# Reworking a nanobody against a Triparma dynein light chain

The target is a dynein light chain from Triparma: MDDLQSSEELAFIPEQVEPLLYEAIDAVLQKESYDEDKVKGWVDQLCSLCLKSLADLQKPYKYVVTCQVMQRTGAGIHTAHSCFWNREDDNLAQVIWPSDKKGTPKDTNNSRLVCIITAVGFSL

The starting nanobody is: EVQLVESGGGLVQPGRSLTLSCAASGFTISGGFSGWYRQAPGKQRELVAAIIAGEPYYADSVKGRFTISRDNAKNSIYLQMNSLRPEDTALYYCAARSAYDPESYWGQGTQVTVSS

Structure prediction before any mutation:
Amino acid sequence: MDDLQSSEELAFIPEQVEPLLYEAIDAVLQKESYDEDKVKGWVDQLCSLCLKSLADLQKPYKYVVTCQVMQRTGAGIHTAHSCFWNREDDNLAQVIWPSDKKGTPKDTNNSRLVCIITAVGFSL
Amino acid sequence: EVQLVESGGGLVQPGRSLTLSCAASGFTISGGFSGWYRQAPGKQRELVAAIIAGEPYYADSVKGRFTISRDNAKNSIYLQMNSLRPEDTALYYCAARSAYDPESYWGQGTQVTVSS
Repeated sequence: MDDLQSSEELAFIPEQVEPLLYEAIDAVLQKESYDEDKVKGWVDQLCSLCLKSLADLQKPYKYVVTCQVMQRTGAGIHTAHSCFWNREDDNLAQVIWPSDKKGTPKDTNNSRLVCIITAVGFSL
Repeated sequence: EVQLVESGGGLVQPGRSLTLSCAASGFTISGGFSGWYRQAPGKQRELVAAIIAGEPYYADSVKGRFTISRDNAKNSIYLQMNSLRPEDTALYYCAARSAYDPESYWGQGTQVTVSS
């Protein structure tokens, strides 16, 4: 009612979403080593926390969050993803942890964990 | 200009308490990420406590001893550290991100030393 919102304020912007996903990972997986018995608990926690954080953005989207936690075997991981949706309004953000960016706090190799979180936003 | 300024570090004996404060200026911490990290010499930085989506999270090593809080009116983040142990000795950093902005900001750190 009150203020006119720009299309950018209402849009799913991956750069605004990615920090939310990394923060969730820090809270749940920091200092953990791969543990088959804990993986389901971690995945449930990560999805729940990410959904709550996305809802706090108060944007007109319905979200789906997927999370994969894997043990790194030393062979490397190569992935691709694809989605079919309304390309004009829908979008996604994906993070892979540990990050391979140079500016990121590193030590990417000490946990033998890999986590992939994808947040998909469907415009309402 | 955006700043996070930590204070409250110092030398304390084991079993004592200390409160760290972090004053933010140049952006609003309400609704965003707020956290405390620590790094001991020669060790990796670790998350100690955070407020994410309005809920507190703690590293296992500090659960039950440390409490994070946020005062949105004062634009400040706090860490109450009780029952301090020598292994809590580290440089403690405040980190925060606004709900509206992808940038995360870091303070310069405040030293906490727990020693007899």

The nanobody sits on a largely helical face of the target. F33 of CDR1 leans on target E23, which also forms a salt bridge with R97 of CDR3. In CDR2, I52 and Y57 cover target L49, while framework residue L47 lies over target D26 and A27.

Numbering runs sequentially along each chain, and residues belong to the nanobody unless assigned to the target. Nothing here is measured: the structures are predicted, and each change is judged by a computed score for the interface. Every mutant is built on, and compared with, the best sequence so far, the working design.

## A53D and Y57H

We begin with A to D at position 53 and Y to H at position 57. A53 rests on target K52, and Y57 on target A27 and L49. Predicted affinity decreases, and no reliable pose emerges. Histidine may cover that nonpolar patch poorly, though the aspartate could equally be responsible.

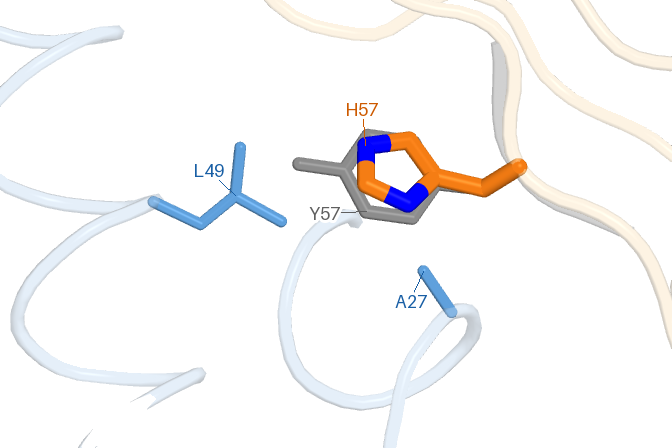
Y57H overlaid on the earlier pose near target A27 and L49, with the old side chain gray, the new one orange and target residues blue. Throughout, dashed lines are the polar contacts of just the one model drawn; the text counts only contacts that most of the models share.

## A59Q and Y100G

Next come A to Q at position 59, which has no steady partner, and Y to G at position 100, which grazes target Q16. The pair is predicted to boost binding and enters the working design. Q59 packs against target K31, which loses its packing with nanobody E46, and G100 makes a backbone hydrogen bond to target Q16. Glutamine's reach may help, as may a closer approach of the glycine backbone.

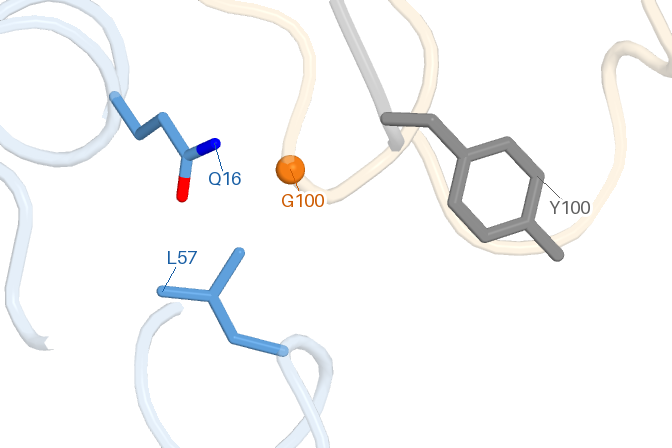
Y100G with target Q16 and L57.

## I52M and G100Y

I to M at position 52 alters a contact with target E23 and L49, while G to Y at position 100 replaces the glycine bonded to target Q16. This mutant is far inferior by the score and cannot be placed with confidence. Flexible methionine may fit less snugly than branched isoleucine, and tyrosine may hinder the loop's approach.

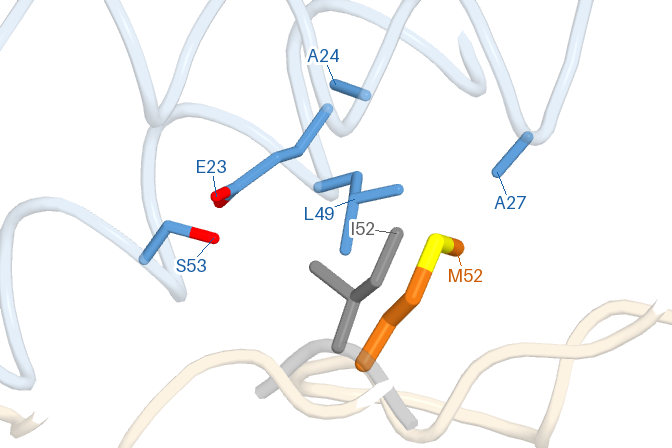
I52M overlaid on the earlier pose, with target E23, A24, A27, L49 and S53.

## A53Y and R97W

Here the changes are A to Y at position 53, beside target K52, and R to W at position 97, which touches target P19 and L20 and pairs with target E23. Predicted affinity is about the same, so the working design stays. The pose differs, however. Y53 meets target A55 and Y63 and bonds to the backbone of target Y61, while W97 lies against target P60, Y61, K62 and L124. These aromatic contacts may compensate for the lost salt bridge.

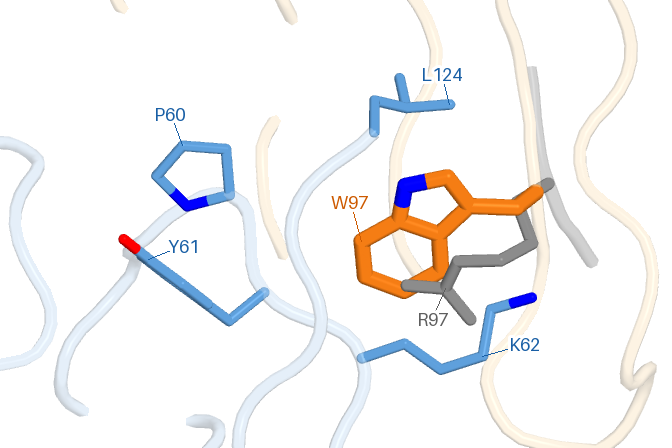
R97W with target P60, Y61, K62 and L124, the old nanobody superposed on the new pose.

## A53G and Y57L

A to G at position 53 removes the methyl against target K52, and Y to L at position 57 replaces the ring over target A27 and L49. The mutant is superior by the score and becomes the working design. G53 skims the helix, L57 and now E55 pack against target L49, and P102 loses its packing on target Q16. Smaller side chains plausibly let CDR2 settle around the target leucine.

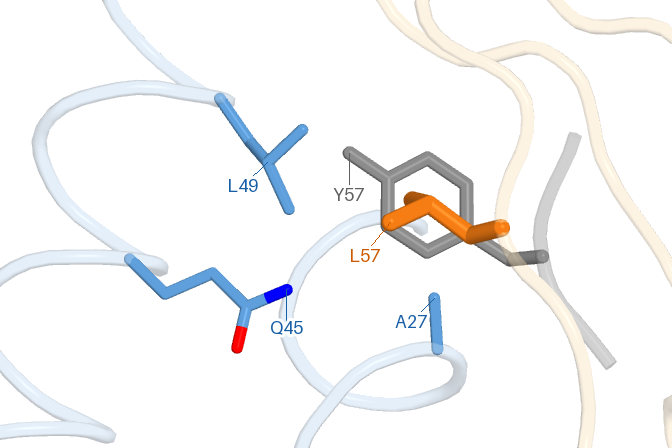
Y57L with target A27, Q45 and L49.

## E55D and G100H

E to D at position 55 shortens a residue that touches target L49 and pairs with target K52. G to H at position 100 adds a side chain by target Q16. Together they are expected to reduce affinity. The salt bridge and backbone bond survive, and H100 reaches target L57, but D55 lies against target K52 instead of L49. That lost nonpolar contact may be the cost.

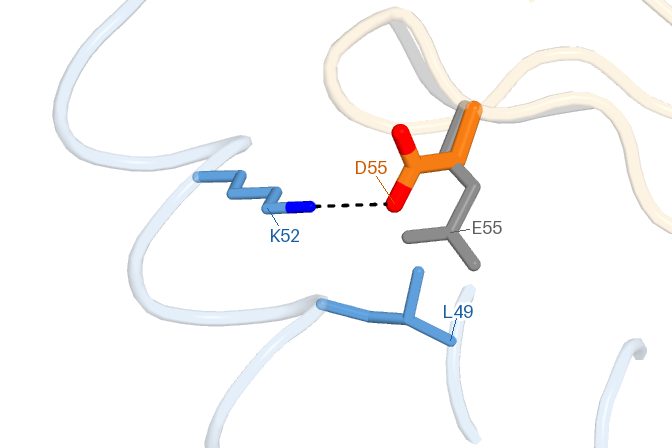
E55D with target L49 and K52.

## F33K, R97M, G100A and P102Y

Two partners of target E23 change, F to K at position 33 and R to M at position 97. With them come G to A at position 100, bonded to target Q16, and P to Y at position 102, which brushes target E15 and P19. Predicted affinity decreases sharply, leaving no dependable pose. Methionine cannot keep the salt bridge, but that is only one suspect.

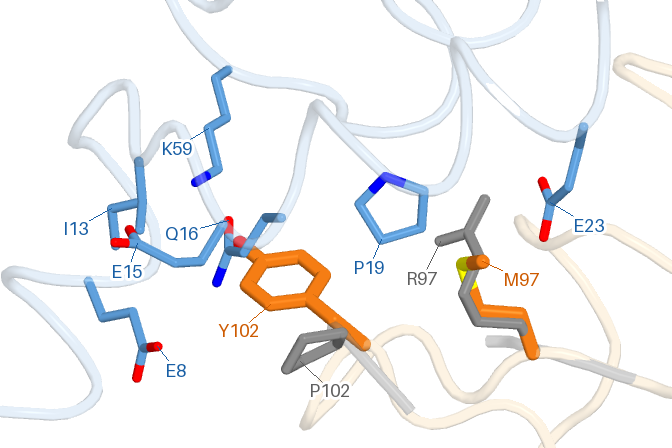
P102Y and R97M overlaid on the earlier pose, with target residues including E15, Q16, P19 and E23.

## G32N and E55D

G to N at position 32, in light contact with target D56, accompanies E to D at position 55, the partner of target L49 and K52. The combination is predicted to diminish binding greatly, and its placement is uncertain. Both mutants carrying D55 fare poorly, suggesting that glutamate's length matters, although neither isolates it.

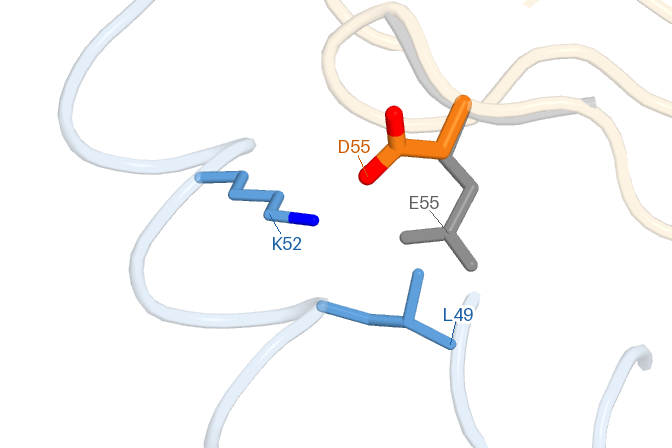
E55D overlaid on the earlier pose, with target L49 and K52.

## I52V, G53D, L57H and Q59A

I to V at position 52 and L to H at position 57 alter the cover over target L49. G to D at position 53, near target K52, and Q to A at position 59, on target K31, complete the mutant. It is inferior by the score. The nanobody shifts, bringing V52 and H57 onto target L10, D53 to target Q58 and A59 near target L4. A more polar CDR2 may no longer suit the original patch.

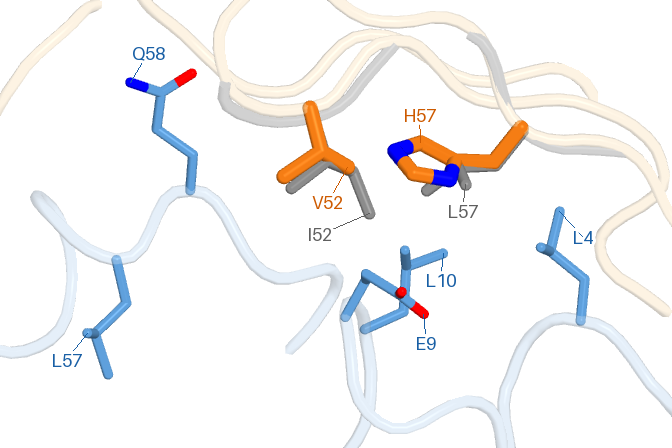
I52V and L57H with target L4, E9, L10, L57 and Q58, the old nanobody superposed on the new pose.

## G31N, S98G, A99G and S104K

G to N at position 31 and S to K at position 104 replace residues that graze target D56 and E23, respectively. S to G at position 98 removes a side chain without a steady partner, and A to G at position 99 removes one resting on target D56. These changes are expected to enhance affinity, and all join the working design.

K104 packs against target E23 and forms a salt bridge with it, while N31, G98 and G99 only brush target D56. S30 gains a hydrogen bond to target D56, and E55 one to target Q45. R97 moves its packing from target P19 to L20, and I52 leaves target E23. The added charge pair is an attractive explanation, but a more pliable CDR3 may contribute.

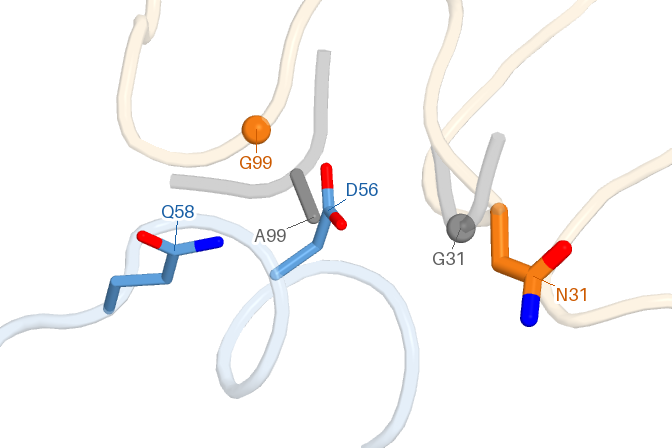
A99G and G31N with target D56 and Q58, the old nanobody superposed on the new pose.

## G53A and Q59A

G to A at position 53, just touching target K52, and Q to A at position 59, against target K31, restore two starting residues. Predicted affinity decreases steeply. A53 presses on target K52, A59 merely grazes target Q30, and a backbone hydrogen bond that the working design makes between G100 and target D56 disappears. The methyl at 53 may prop the nanobody away, while alanine at 59 seems too short to reach its partner.

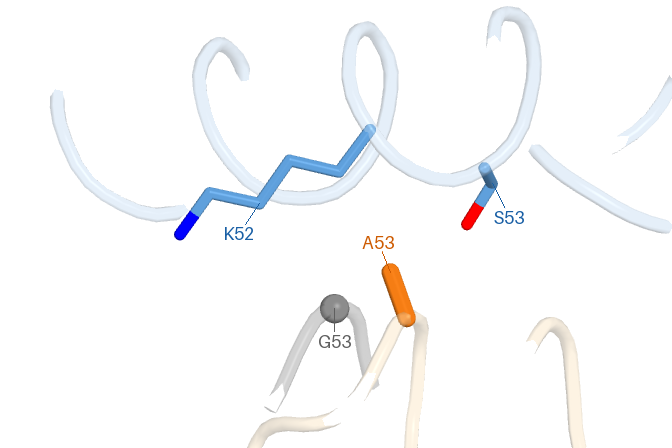
G53A with target K52 and S53.

## N31V, F33K, I52W and P102H

This mutant combines N to V at position 31, F to K at position 33, I to W at position 52 and P to H at position 102. N31 skims target D56, and the others contact target E23, L49 and Q16, respectively. By the score it is far inferior, with no trustworthy pose. Tryptophan may be too bulky, and lysine lacks phenylalanine's flat packing surface.

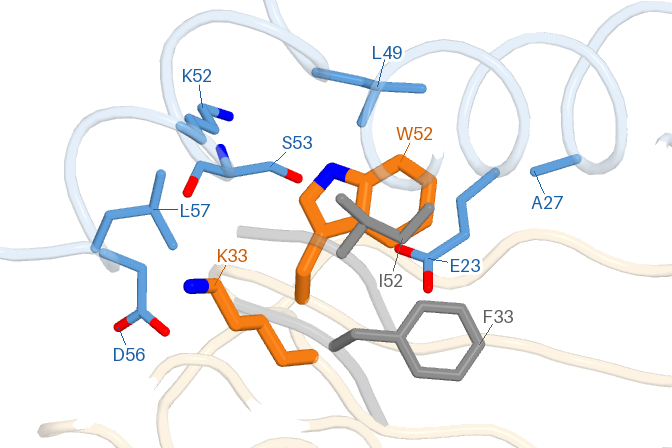
I52W and F33K overlaid on the earlier pose, with target residues including E23, A27 and L49.

## F33R, I52M, D101V and P102Q

F to R at position 33, I to M at position 52 and P to Q at position 102 again alter the contacts with target E23, L49 and Q16. D to V at position 101 changes a residue with no steady partner. A large reduction in affinity is expected, and the pose is unresolved. Positive charge at 33 may be no substitute for the ring, even beside a glutamate.

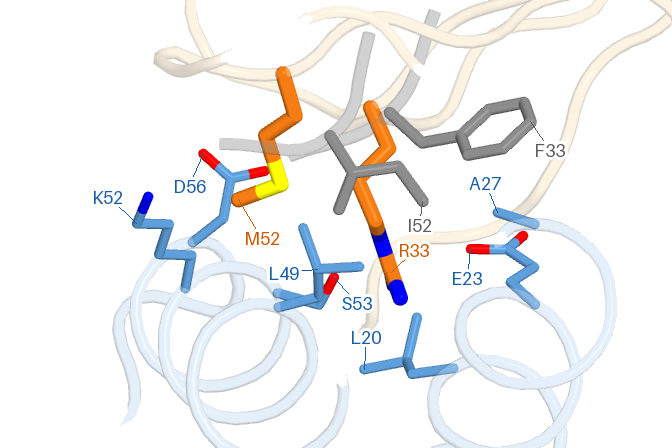
I52M and F33R overlaid on the earlier pose, with target residues including L20, E23 and L49.

## G53A, L57Y, G98S and G100Y

In CDR2 we have G to A at position 53, near target K52, and L to Y at position 57, on target A27 and L49. In CDR3, G to S at position 98 and G to Y at position 100 replace glycines that respectively brush and bond to target D56. These reversions are predicted to diminish binding markedly.

A53 and Y57 recover their starting contacts, S98 finds no steady partner, and Y100 packs against target L57 and bonds to its backbone. Yet S30 loses target D56, and E55 loses target Q45 and L49. Added bulk seems to gain local contacts at its neighbors' expense.

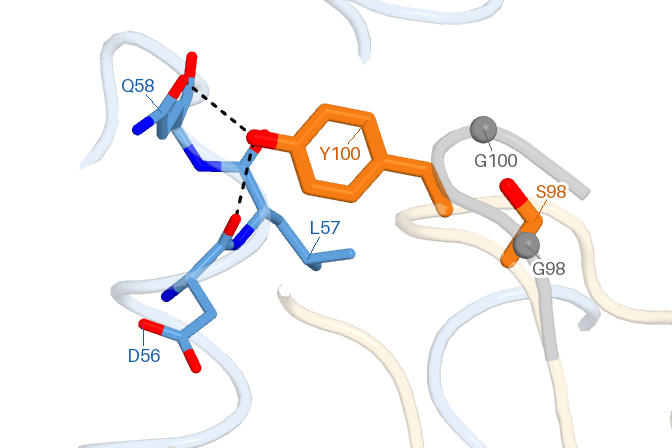
G100Y and G98S with target D56, L57 and Q58, the old nanobody superposed on the new pose.

## G53Q and K104Y

G to Q at position 53 adds a long side chain near target K52, and K to Y at position 104 replaces a salt bridge partner of target E23. Predicted affinity decreases greatly, and no convincing pose is found. Crowding at the helix or loss of the charge pair could each account for it.

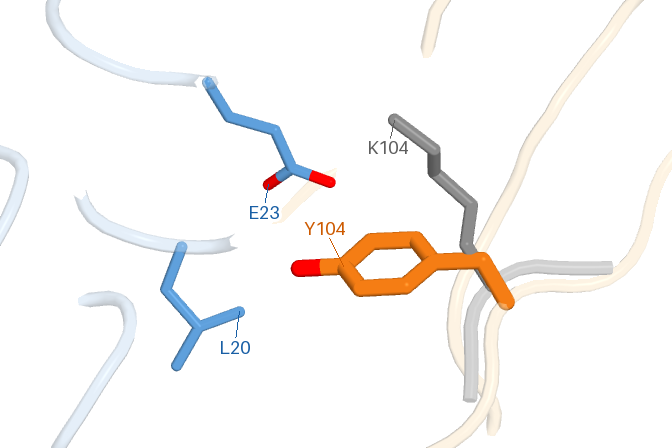
K104Y overlaid on the earlier pose, with target L20 and E23.

## G32K and P102F

G to K at position 32, which skims target S53 and D56, comes with P to F at position 102, which rests on target Q16. The result is much inferior by the score. There are no reliable contacts to explain it, though glycine and proline both shape loops in ways larger residues may not reproduce.

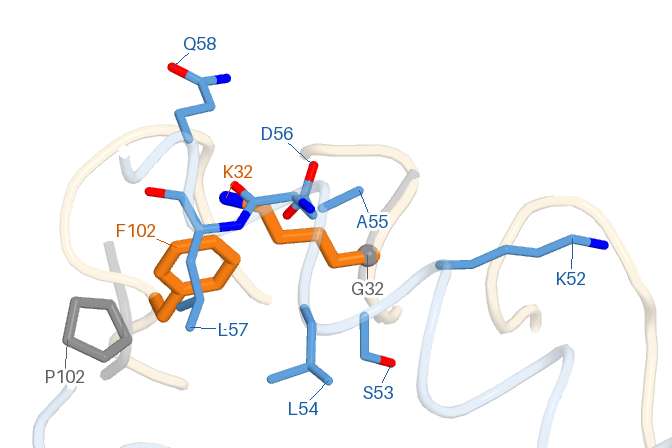
P102F and G32K overlaid on the earlier pose, with target residues K52 through Q58.

## Q59A and R97N

Q to A at position 59 trims the partner of target K31, and R to N at position 97 replaces that of target L20 and E23. This pair is expected to reduce affinity severely, and the placement is doubtful. Asparagine is neutral, and both replacements are probably too short to keep the old contacts.

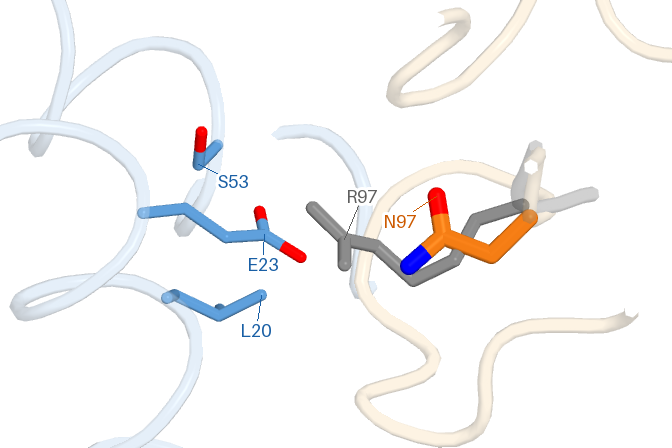
R97N overlaid on the earlier pose, with target L20, E23 and S53.

## S30D, F33G, G53K and Q59S

S to D at position 30 changes a hydrogen bond partner of target D56, and F to G at position 33 removes the ring on target E23. Alongside are G to K at position 53, near target K52, and Q to S at position 59, on target K31. Binding is predicted to diminish substantially, without a credible pose. Repulsion is plausible, since D30 and K53 would each face a like charge.

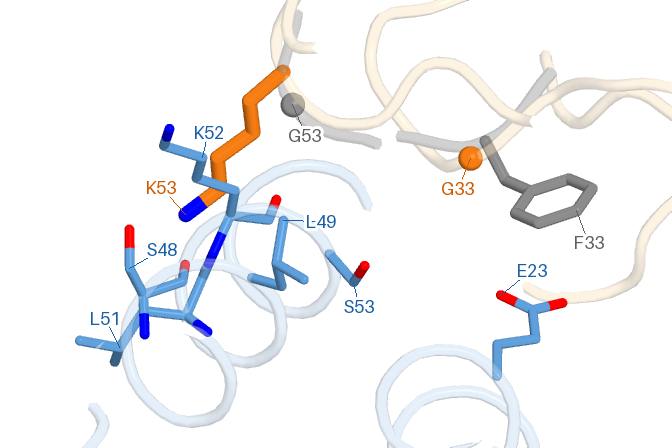
F33G and G53K overlaid on the earlier pose, with target residues including E23, L49 and K52.

## The resulting design and what this target favors

The best design carries N31, G53, L57, Q59, G98, G99, G100 and K104, and is far superior to the start by the score, with a confidently predicted interface: EVQLVESGGGLVQPGRSLTLSCAASGFTISNGFSGWYRQAPGKQRELVAAIIGGEPLYQDSVKGRFTISRDNAKNSIYLQMNSLRPEDTALYYCAARGGGDPEKYWGQGTQVTVSS

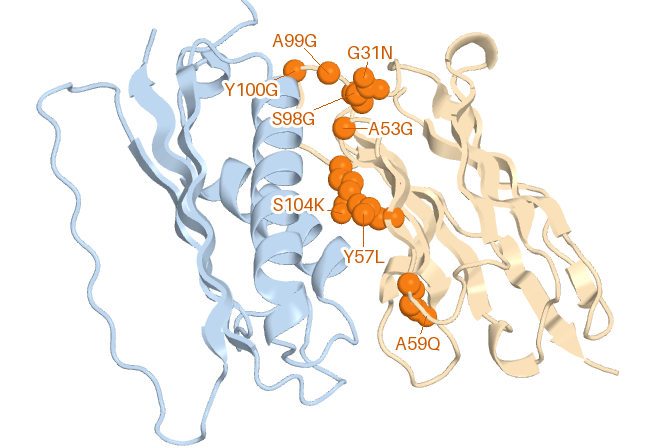
The whole final complex, with the target pale blue, the nanobody pale orange and side chains that differ from the start as orange spheres.

Because the changes always come in groups, preferences at single positions remain inferences. The predictions favor long cationic side chains at 97 and 104 to pair with target E23, with the ring of F33 alongside. Around target L49 they favor medium aliphatic residues, I52 and L57, and a glutamate at 55 long enough to pack there and bond to target Q45. Q59 against target K31, P102 against target Q16 and framework L47 over target D26 and A27 extend the interface.

Near target K52 and D56, the predictions favor a close approach through small residues: glycine at 32, 53 and 98 through 100, with S30 and the G100 backbone supplying hydrogen bonds. In this pose they argue against adding bulk at those glycines, putting charge at 33, replacing I52, shortening 55 or 59, or giving up either salt bridge to target E23.